# Shaping a nanobody against a DUF4105 protein

The target is a DUF4105 domain-containing protein from Pseudomonadota, possibly a single domain of it: MMLKRLLLTFLIAPMMLWANAAHASVTITFYSHELGSQFPHAFATLKGKVDSTGESVDTNVGFTATSTGPSILFGWVQGEISHAKPKYIASSNPHFTYELTDAEYRAVMAVTEKWRNKKQKSYNLNTANCVHFIAEVATAAGLRINSKSKFFKKPTSFLKEVTTLSRERLASGRILFKG

The starting binder is a nanobody: QVQLVESGGGPVEAGGSLRLSCAASGRTSSPLFMAWFRQAPGKEREFLSVLIWLSGSPSIADSVKGRFTMSRDPAKITVYLQMNGLKPEDTAVYYCAAIRRMSPPLVDDPEDYDDWGQGTQVTVSS

The site is mostly loops. On the target, one carries S37, Q38 and F39, and another runs from T66 through T68 to I72. Nearby are the strand residues H41, T64 and A65, and a stretch holding K85, K87 and Y88. The nanobody starts with CDR1 on T68, all three CDRs on F39, and CDR3 reaching across to the lysines. Numbering is sequential along each chain, with no antibody scheme.

All structures and outcomes here are computed, and none has been tested in the lab. Each variant is compared with the reference, the best design up to that point.

## 1. What do I52N and S57K do in CDR2?

Prediction: I52N with S57K is a better predicted binder, and becomes the reference.

Binder N52 rests on target F39, as the isoleucine did. The longer K57 lies against target Q38, which serine only grazed, and binder L54 picks up target Y123. Binder S30 loses its backbone hydrogen bond to target T68. The added packing may outweigh that loss, though neither change can be credited alone.

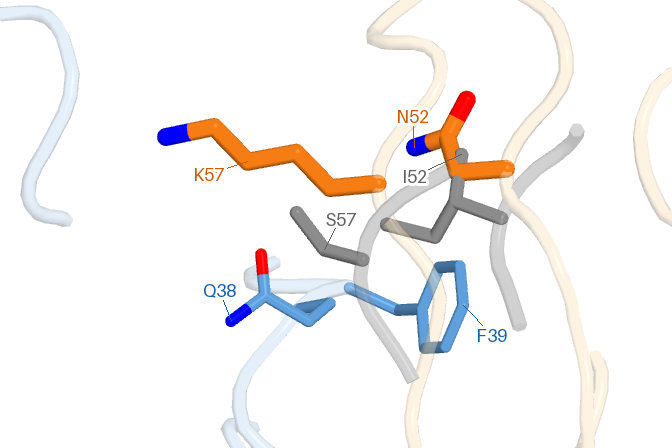
I52N and S57K beside target Q38 and F39, with old side chains in gray, new ones in orange and target residues in blue. Here and below, any dashes link polar atoms that lie close in one sampled model; the discussion ignores those that don't recur across predictions.

## 2. How do W53L and M102L compare?

Prediction: W53L with M102L scores level with the reference, which stays.

Binder W53 only brushes target I72, so little is lost when leucine makes no lasting contact. In CDR3, L102 reproduces methionine's packing on target T66 and E80 and its backbone hydrogen bond to T64. Either hydrophobic side chain seems to serve in this pose.

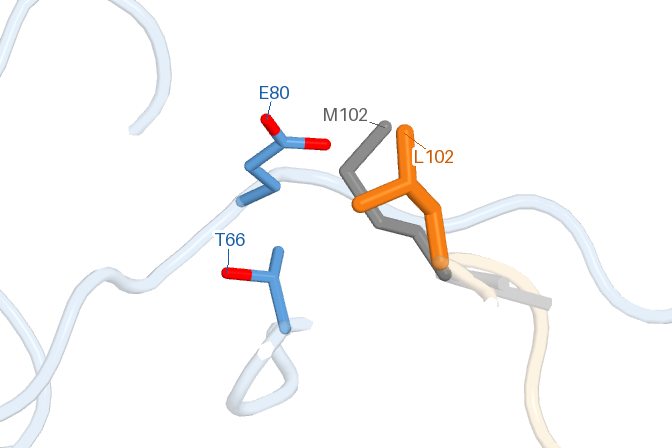
M102L beside target T66 and E80.

## 3. What follows from L51A and D112E?

Prediction: L51A and D112E are predicted to destabilize the complex severely, and are dropped.

No reliable pose emerges. In the reference, binder D112 forms a salt bridge with target K85, while L51 hardly meets target F39. Glutamate keeps the charge but may place it too far out, or alanine may leave CDR2 poorly supported.

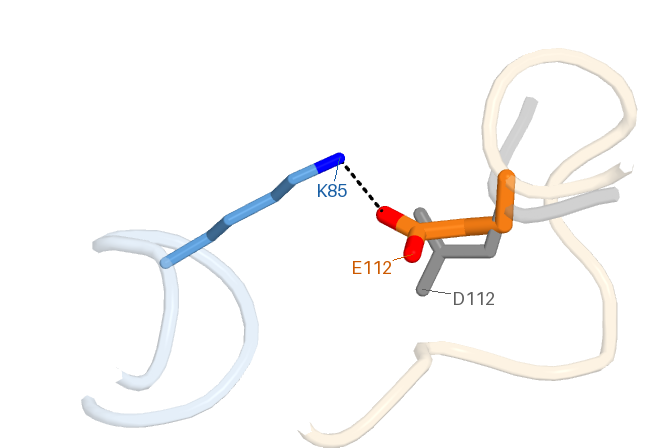
D112E beside target K85.

## 4. What happens with S29A and D109V?

Prediction: With S29A and D109V, predicted affinity falls steeply, so the reference stands.

Binder S29 hydrogen-bonds to the backbone of target S67 and sits against T68 and G69. Binder D109 pairs with target K87. Alanine and valine can supply neither polar interaction, which may be why the variant has no dependable placement.

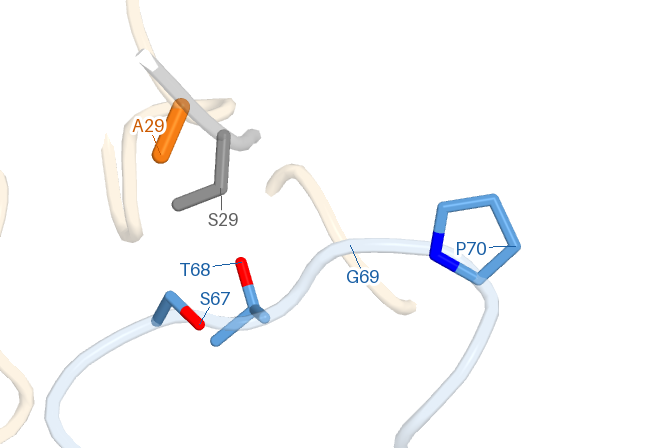
S29A beside target S67, T68, G69 and P70.

## 5. Where do F33Y and S103A lead?

Prediction: F33Y with S103A is predicted to strengthen binding greatly, and both are carried forward.

Binder Y33 keeps the contact with target F39, adds Q38, and hydrogen-bonds to the F39 backbone. Binder S103 only skimmed target H83 and K85, whereas A103 nestles against H41 and makes a backbone hydrogen bond to T64.

The pose shifts too. Binder S30 now bonds through its backbone to target T68 and G69, and L32 reaches F39, while V50, L54 and K57 give up their packing on F39, Y123 and Q38 respectively. The gain plausibly reflects this whole reseating.

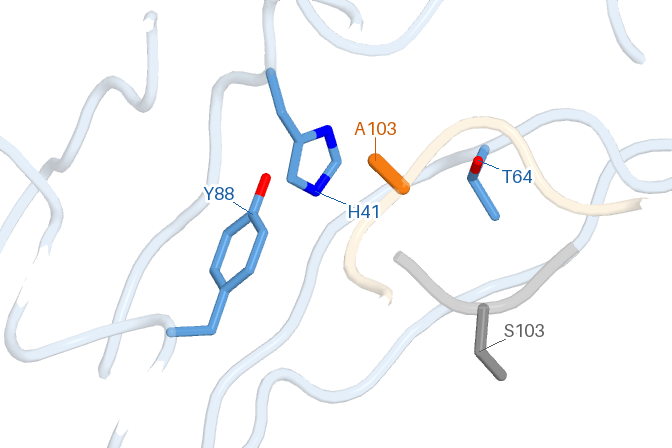
S103A near target H41, T64 and Y88, with the old binder laid onto the new pose.

## 6. What is the effect of S30Q and A103H?

Prediction: S30Q with A103H scores below the reference and is set aside.

Binder Q30 lies on target P70, without serine's backbone bonds to T68 and G69. H103 loses both the packing on target H41 and the bond to T64, and neighboring M102 loses its backbone pairing with target A65. The larger side chains may keep these loops from approaching closely.

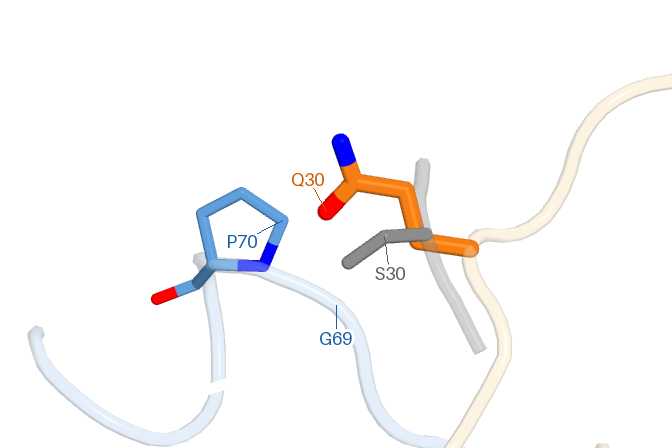
S30Q beside target G69 and P70.

## 7. How does the nanobody respond to Y33L and A103S?

Prediction: Y33L with A103S is a much poorer predicted binder, and neither is kept.

There is no trustworthy pose to inspect. Leucine cannot make tyrosine's side-chain hydrogen bond to the backbone of target F39, and serine adds a hydroxyl where alanine meets target H41. Either could unsettle the fit.

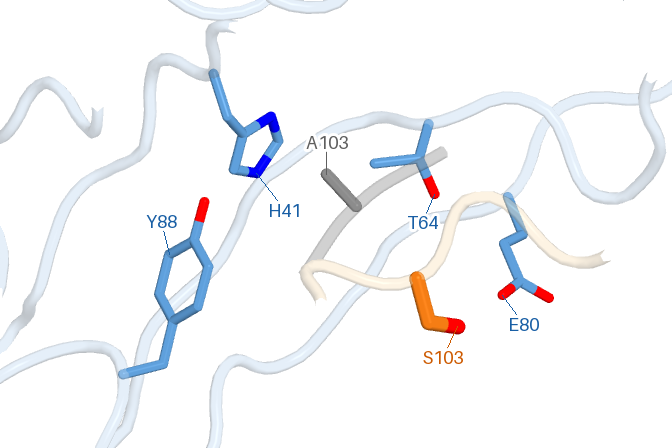
A103S near target H41, T64, E80 and Y88.

## 8. What comes of Y33F and L106F?

Prediction: Y33F and L106F are predicted to weaken binding sharply, leaving the reference in place.

This variant also lacks a convincing placement. Phenylalanine at binder position 33 removes the hydroxyl that can bond to target F39. Binder L106 fits against target K85, K87 and Y88, where a rigid ring may be too bulky.

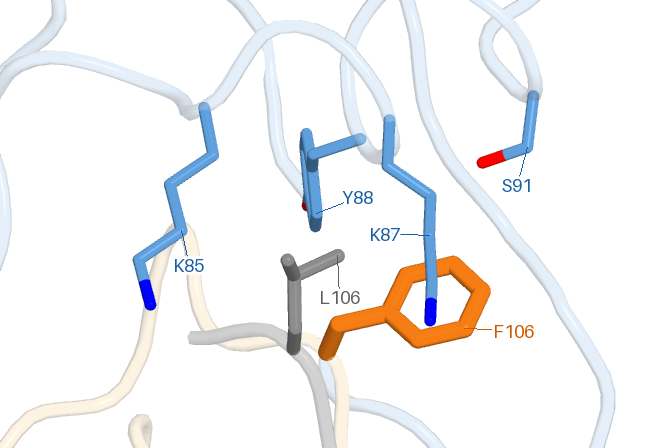
L106F near target K85, K87, Y88 and S91.

## 9. What about S30N and Y33Q?

Prediction: S30N with Y33Q leaves predicted affinity about the same, and the reference is retained.

Binder N30 trades the bonds to target T68 and G69 for a backbone bond to S67, and R100 also pairs with the S67 backbone. Q33 still leans on target F39, though without tyrosine's hydrogen bond or its Q38 contact. That bond is therefore not indispensable, perhaps because the new bonds compensate.

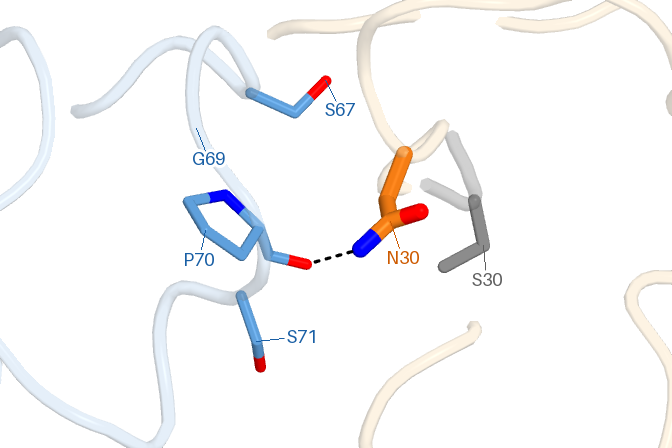
S30N near target S67, G69, P70 and S71.

## 10. How do Y33F and P58A fare?

Prediction: Y33F with P58A scores far below the reference and is discarded.

Binder F33 holds target F39 but loses Q38 and the hydrogen bond. A58 gains a backbone bond to Q38, yet the pose moves: binder S30 lets go of target G69, N52 loses its bond to S37, and R101 comes near the like-charged target K85. Both variants that restore F33 do badly, which points toward the missing hydroxyl, although each carries another change.

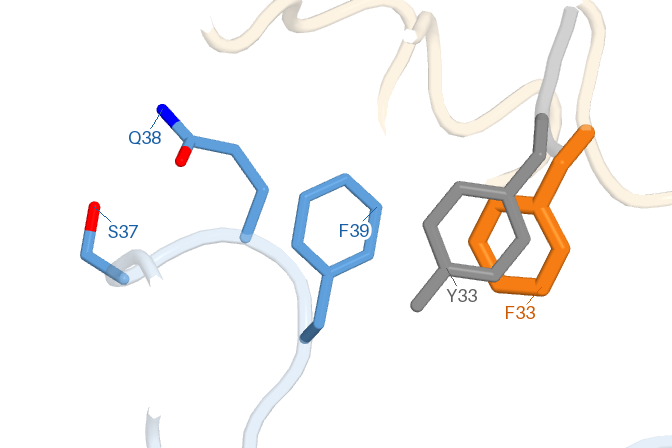
Y33F beside target S37, Q38 and F39.

## 11. What if N52I and K57S restore the starting CDR2?

Prediction: With N52I and K57S, predicted affinity falls a long way, so N52 and K57 stay.

In the current pose, binder N52 hydrogen-bonds to the backbone of target S37. Isoleucine packs along S37, Q38 and F39 but cannot make that bond. S57 gains a backbone bond to S37, while binder S59 loses its bond there and L54 leaves target F39 and I72. This loop seems to reward well-placed polar groups over extra hydrophobic surface.

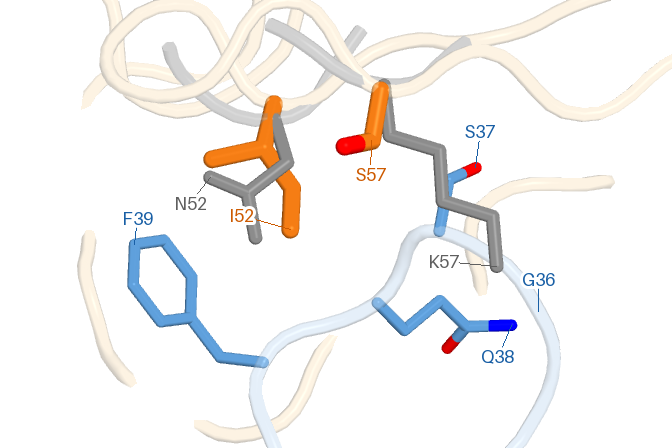
N52I and K57S near target G36, S37, Q38 and F39.

## 12. What do N52P and A103S bring?

Prediction: N52P and A103S are predicted to destabilize the complex strongly, and are not adopted.

Binder P52 touches target F39 but has no amide to offer S37. S103 leaves target H41 and T64 and returns to skimming H83 and K85. The pose shifts, and binder S30 loses its bonds to target T68 and G69. Much of the arrangement gained in variant 5 appears to come undone.

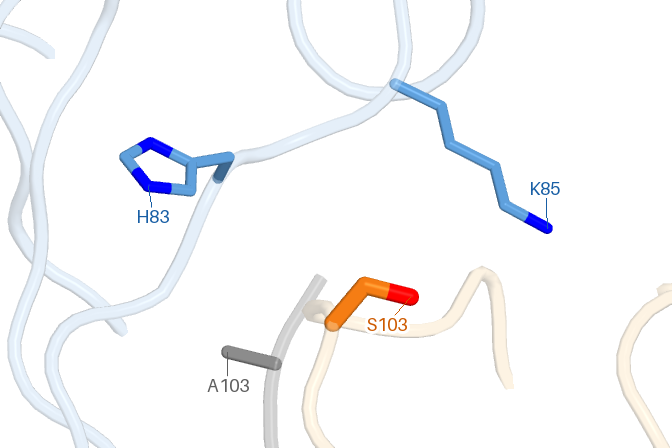
A103S near target H83 and K85, with the old binder laid onto the new pose.

## 13. What results from N52P and P105I?

Prediction: N52P with P105I is a far poorer predicted binder, and the reference holds.

Binder P52 now sits on target Q38, and both it and S59 are left without a bond to the S37 backbone. I105, like the proline before it, hardly meets target Y88, and binder D108 loses its salt bridge with target K87. Every replacement of N52 so far loses the S37 bond and scores poorly, suggesting that the amide matters.

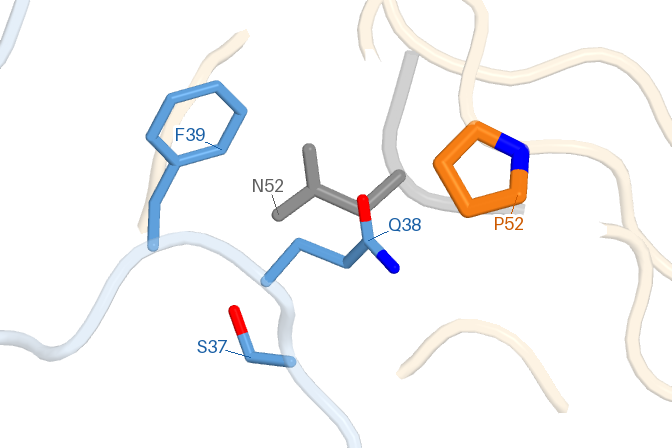
N52P beside target S37, Q38 and F39.

## 14. How do P31I and L54I affect the fit?

Prediction: P31I and L54I are predicted to weaken binding, and are left behind.

Binder I31 remains at the fringe of target T68 and G69. I54 keeps target L73 and gains G69, but gives up F39 and I72. Binder S30 and M102 also lose their backbone pairings with target G69 and A65. Isoleucine branches closer to the backbone than leucine and may suit this hydrophobic patch less well.

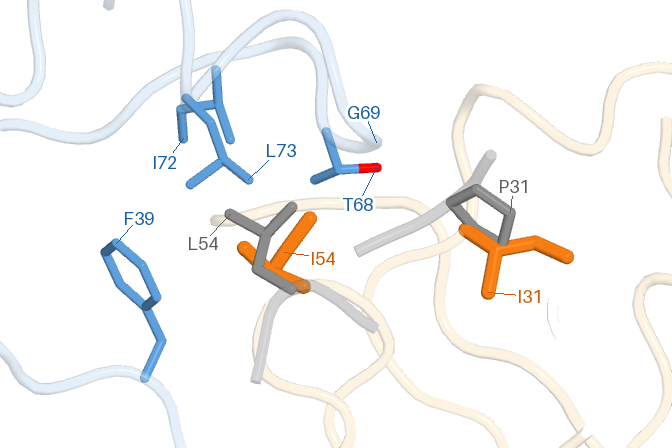
L54I and P31I near target F39, T68, G69, I72 and L73.

## 15. What happens with L32F and R100G?

Prediction: L32F with R100G scores above the reference and replaces it.

Binder L32 packs only on target F39. The phenylalanine ring keeps that contact and spreads across A65, T66, S67, T68 and I72. G100 gives up arginine's packing on T68 and may make room for the ring. The broader fit seems to outweigh the loss of binder S30's bond to target G69 and M102's contact with I72.

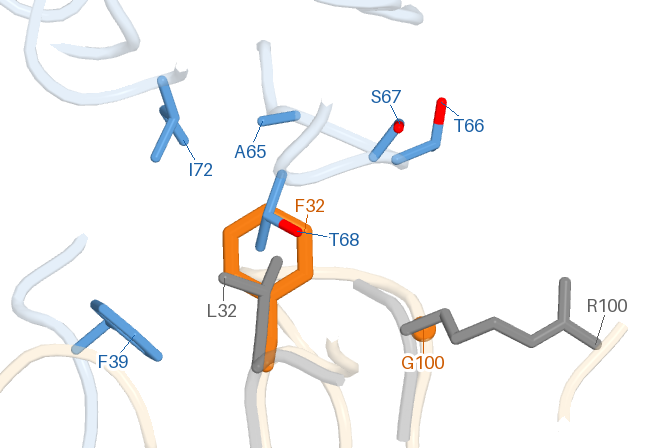
L32F and R100G near target F39, A65, T66, S67, T68 and I72.

## 16. Where do F32L and D112M take the design?

Prediction: With F32L and D112M, predicted affinity falls heavily, and both are dropped.

No credible pose is found. Leucine at binder position 32 probably covers less of the space between target F39 and the T66 loop, and uncharged methionine cannot form D112's salt bridge with target K85. The two effects cannot be separated.

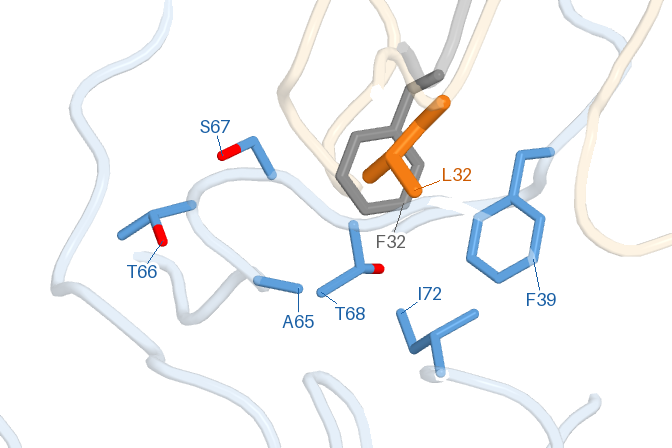
F32L near target F39, A65, T66, S67, T68 and I72.

## 17. What is the result of F32T and A103P?

Prediction: F32T with A103P scores well below the reference, by a large margin, and is not kept.

The small binder T32 reaches target F39 and T68 but leaves the rest of the ring's footprint. P103 still meets target H41 but loses the bond to T64, as fits a residue with no backbone NH. Binder P104 also slips off target S82.

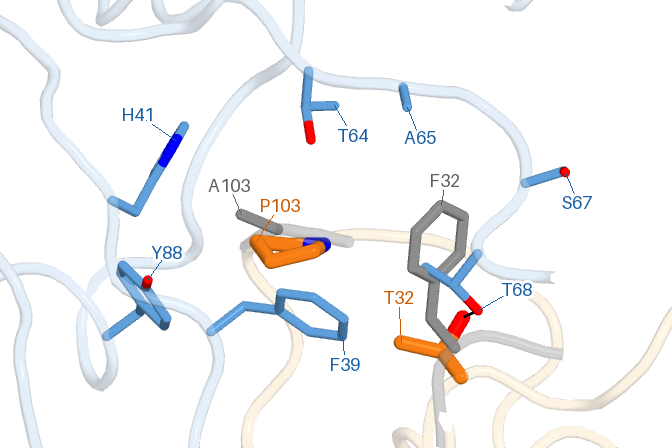
F32T and A103P near target F39, H41, T64, A65, S67, T68 and Y88.

## 18. What do Y33N and D109E do?

Prediction: Y33N with D109E is a poorer predicted binder, so the reference remains.

Binder N33 bonds to the backbone of target S37 but no longer packs on Q38 or F39. E109 gains a salt bridge with target K87, while binder S59 loses its bonds to S37 and L106 leaves K85. The new polar contacts apparently do not repay those losses.

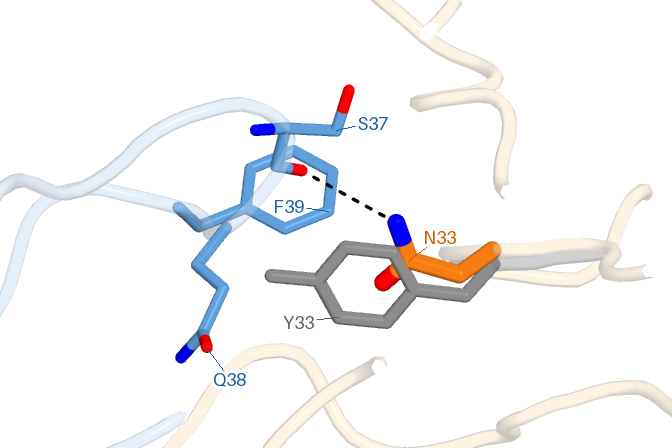
Y33N beside target S37, Q38 and F39.

## The final design

The best design is variant 15, which carries L32F, F33Y, I52N, S57K, R100G and S103A. It is a far better predicted binder than the start, with a confidently modelled interface.

Its sequence is: QVQLVESGGGPVEAGGSLRLSCAASGRTSSPFYMAWFRQAPGKEREFLSVLNWLSGKPSIADSVKGRFTMSRDPAKITVYLQMNGLKPEDTAVYYCAAIGRMAPPLVDDPEDYDDWGQGTQVTVSS

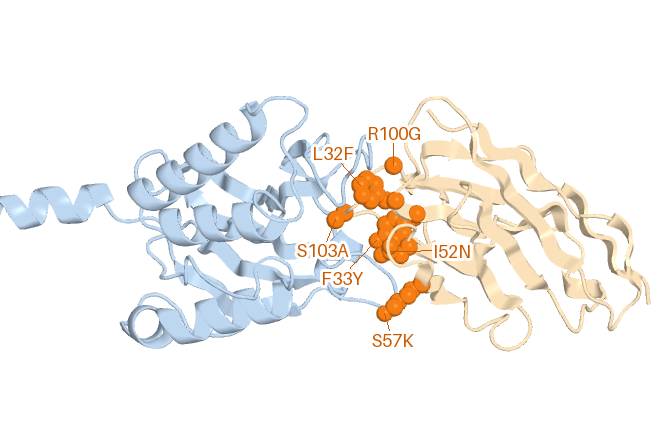
The whole final complex, with the target in pale blue, the binder in pale orange and side chains that differ from the start as orange spheres.

## What this target wants

Changes always come in pairs here, so preferences at single positions are inferences. The predictions favor a binder that surrounds target F39, with an aromatic ring at position 32 extending to the T66 loop, tyrosine at 33 and leucine at 54. Glutamine at 33 is tolerated alongside N30. They also favor polar partners for the target's loops: N52 and S59 at S37, and S30 at T68.

In CDR3, they favor glycine at 100 together with F32, a hydrophobic residue at 102, and a small alanine at 103 that fits against target H41 and bonds to T64. Binder P104 and L106 cover target Y88, and aspartate at 112 meets target K85.

The predictions argue against shrinking F32, putting phenylalanine or a shorter side chain such as leucine or asparagine at 33, losing the amide at 52, replacing A103 with serine, histidine or proline, and removing the acidic residues that face the target's lysines.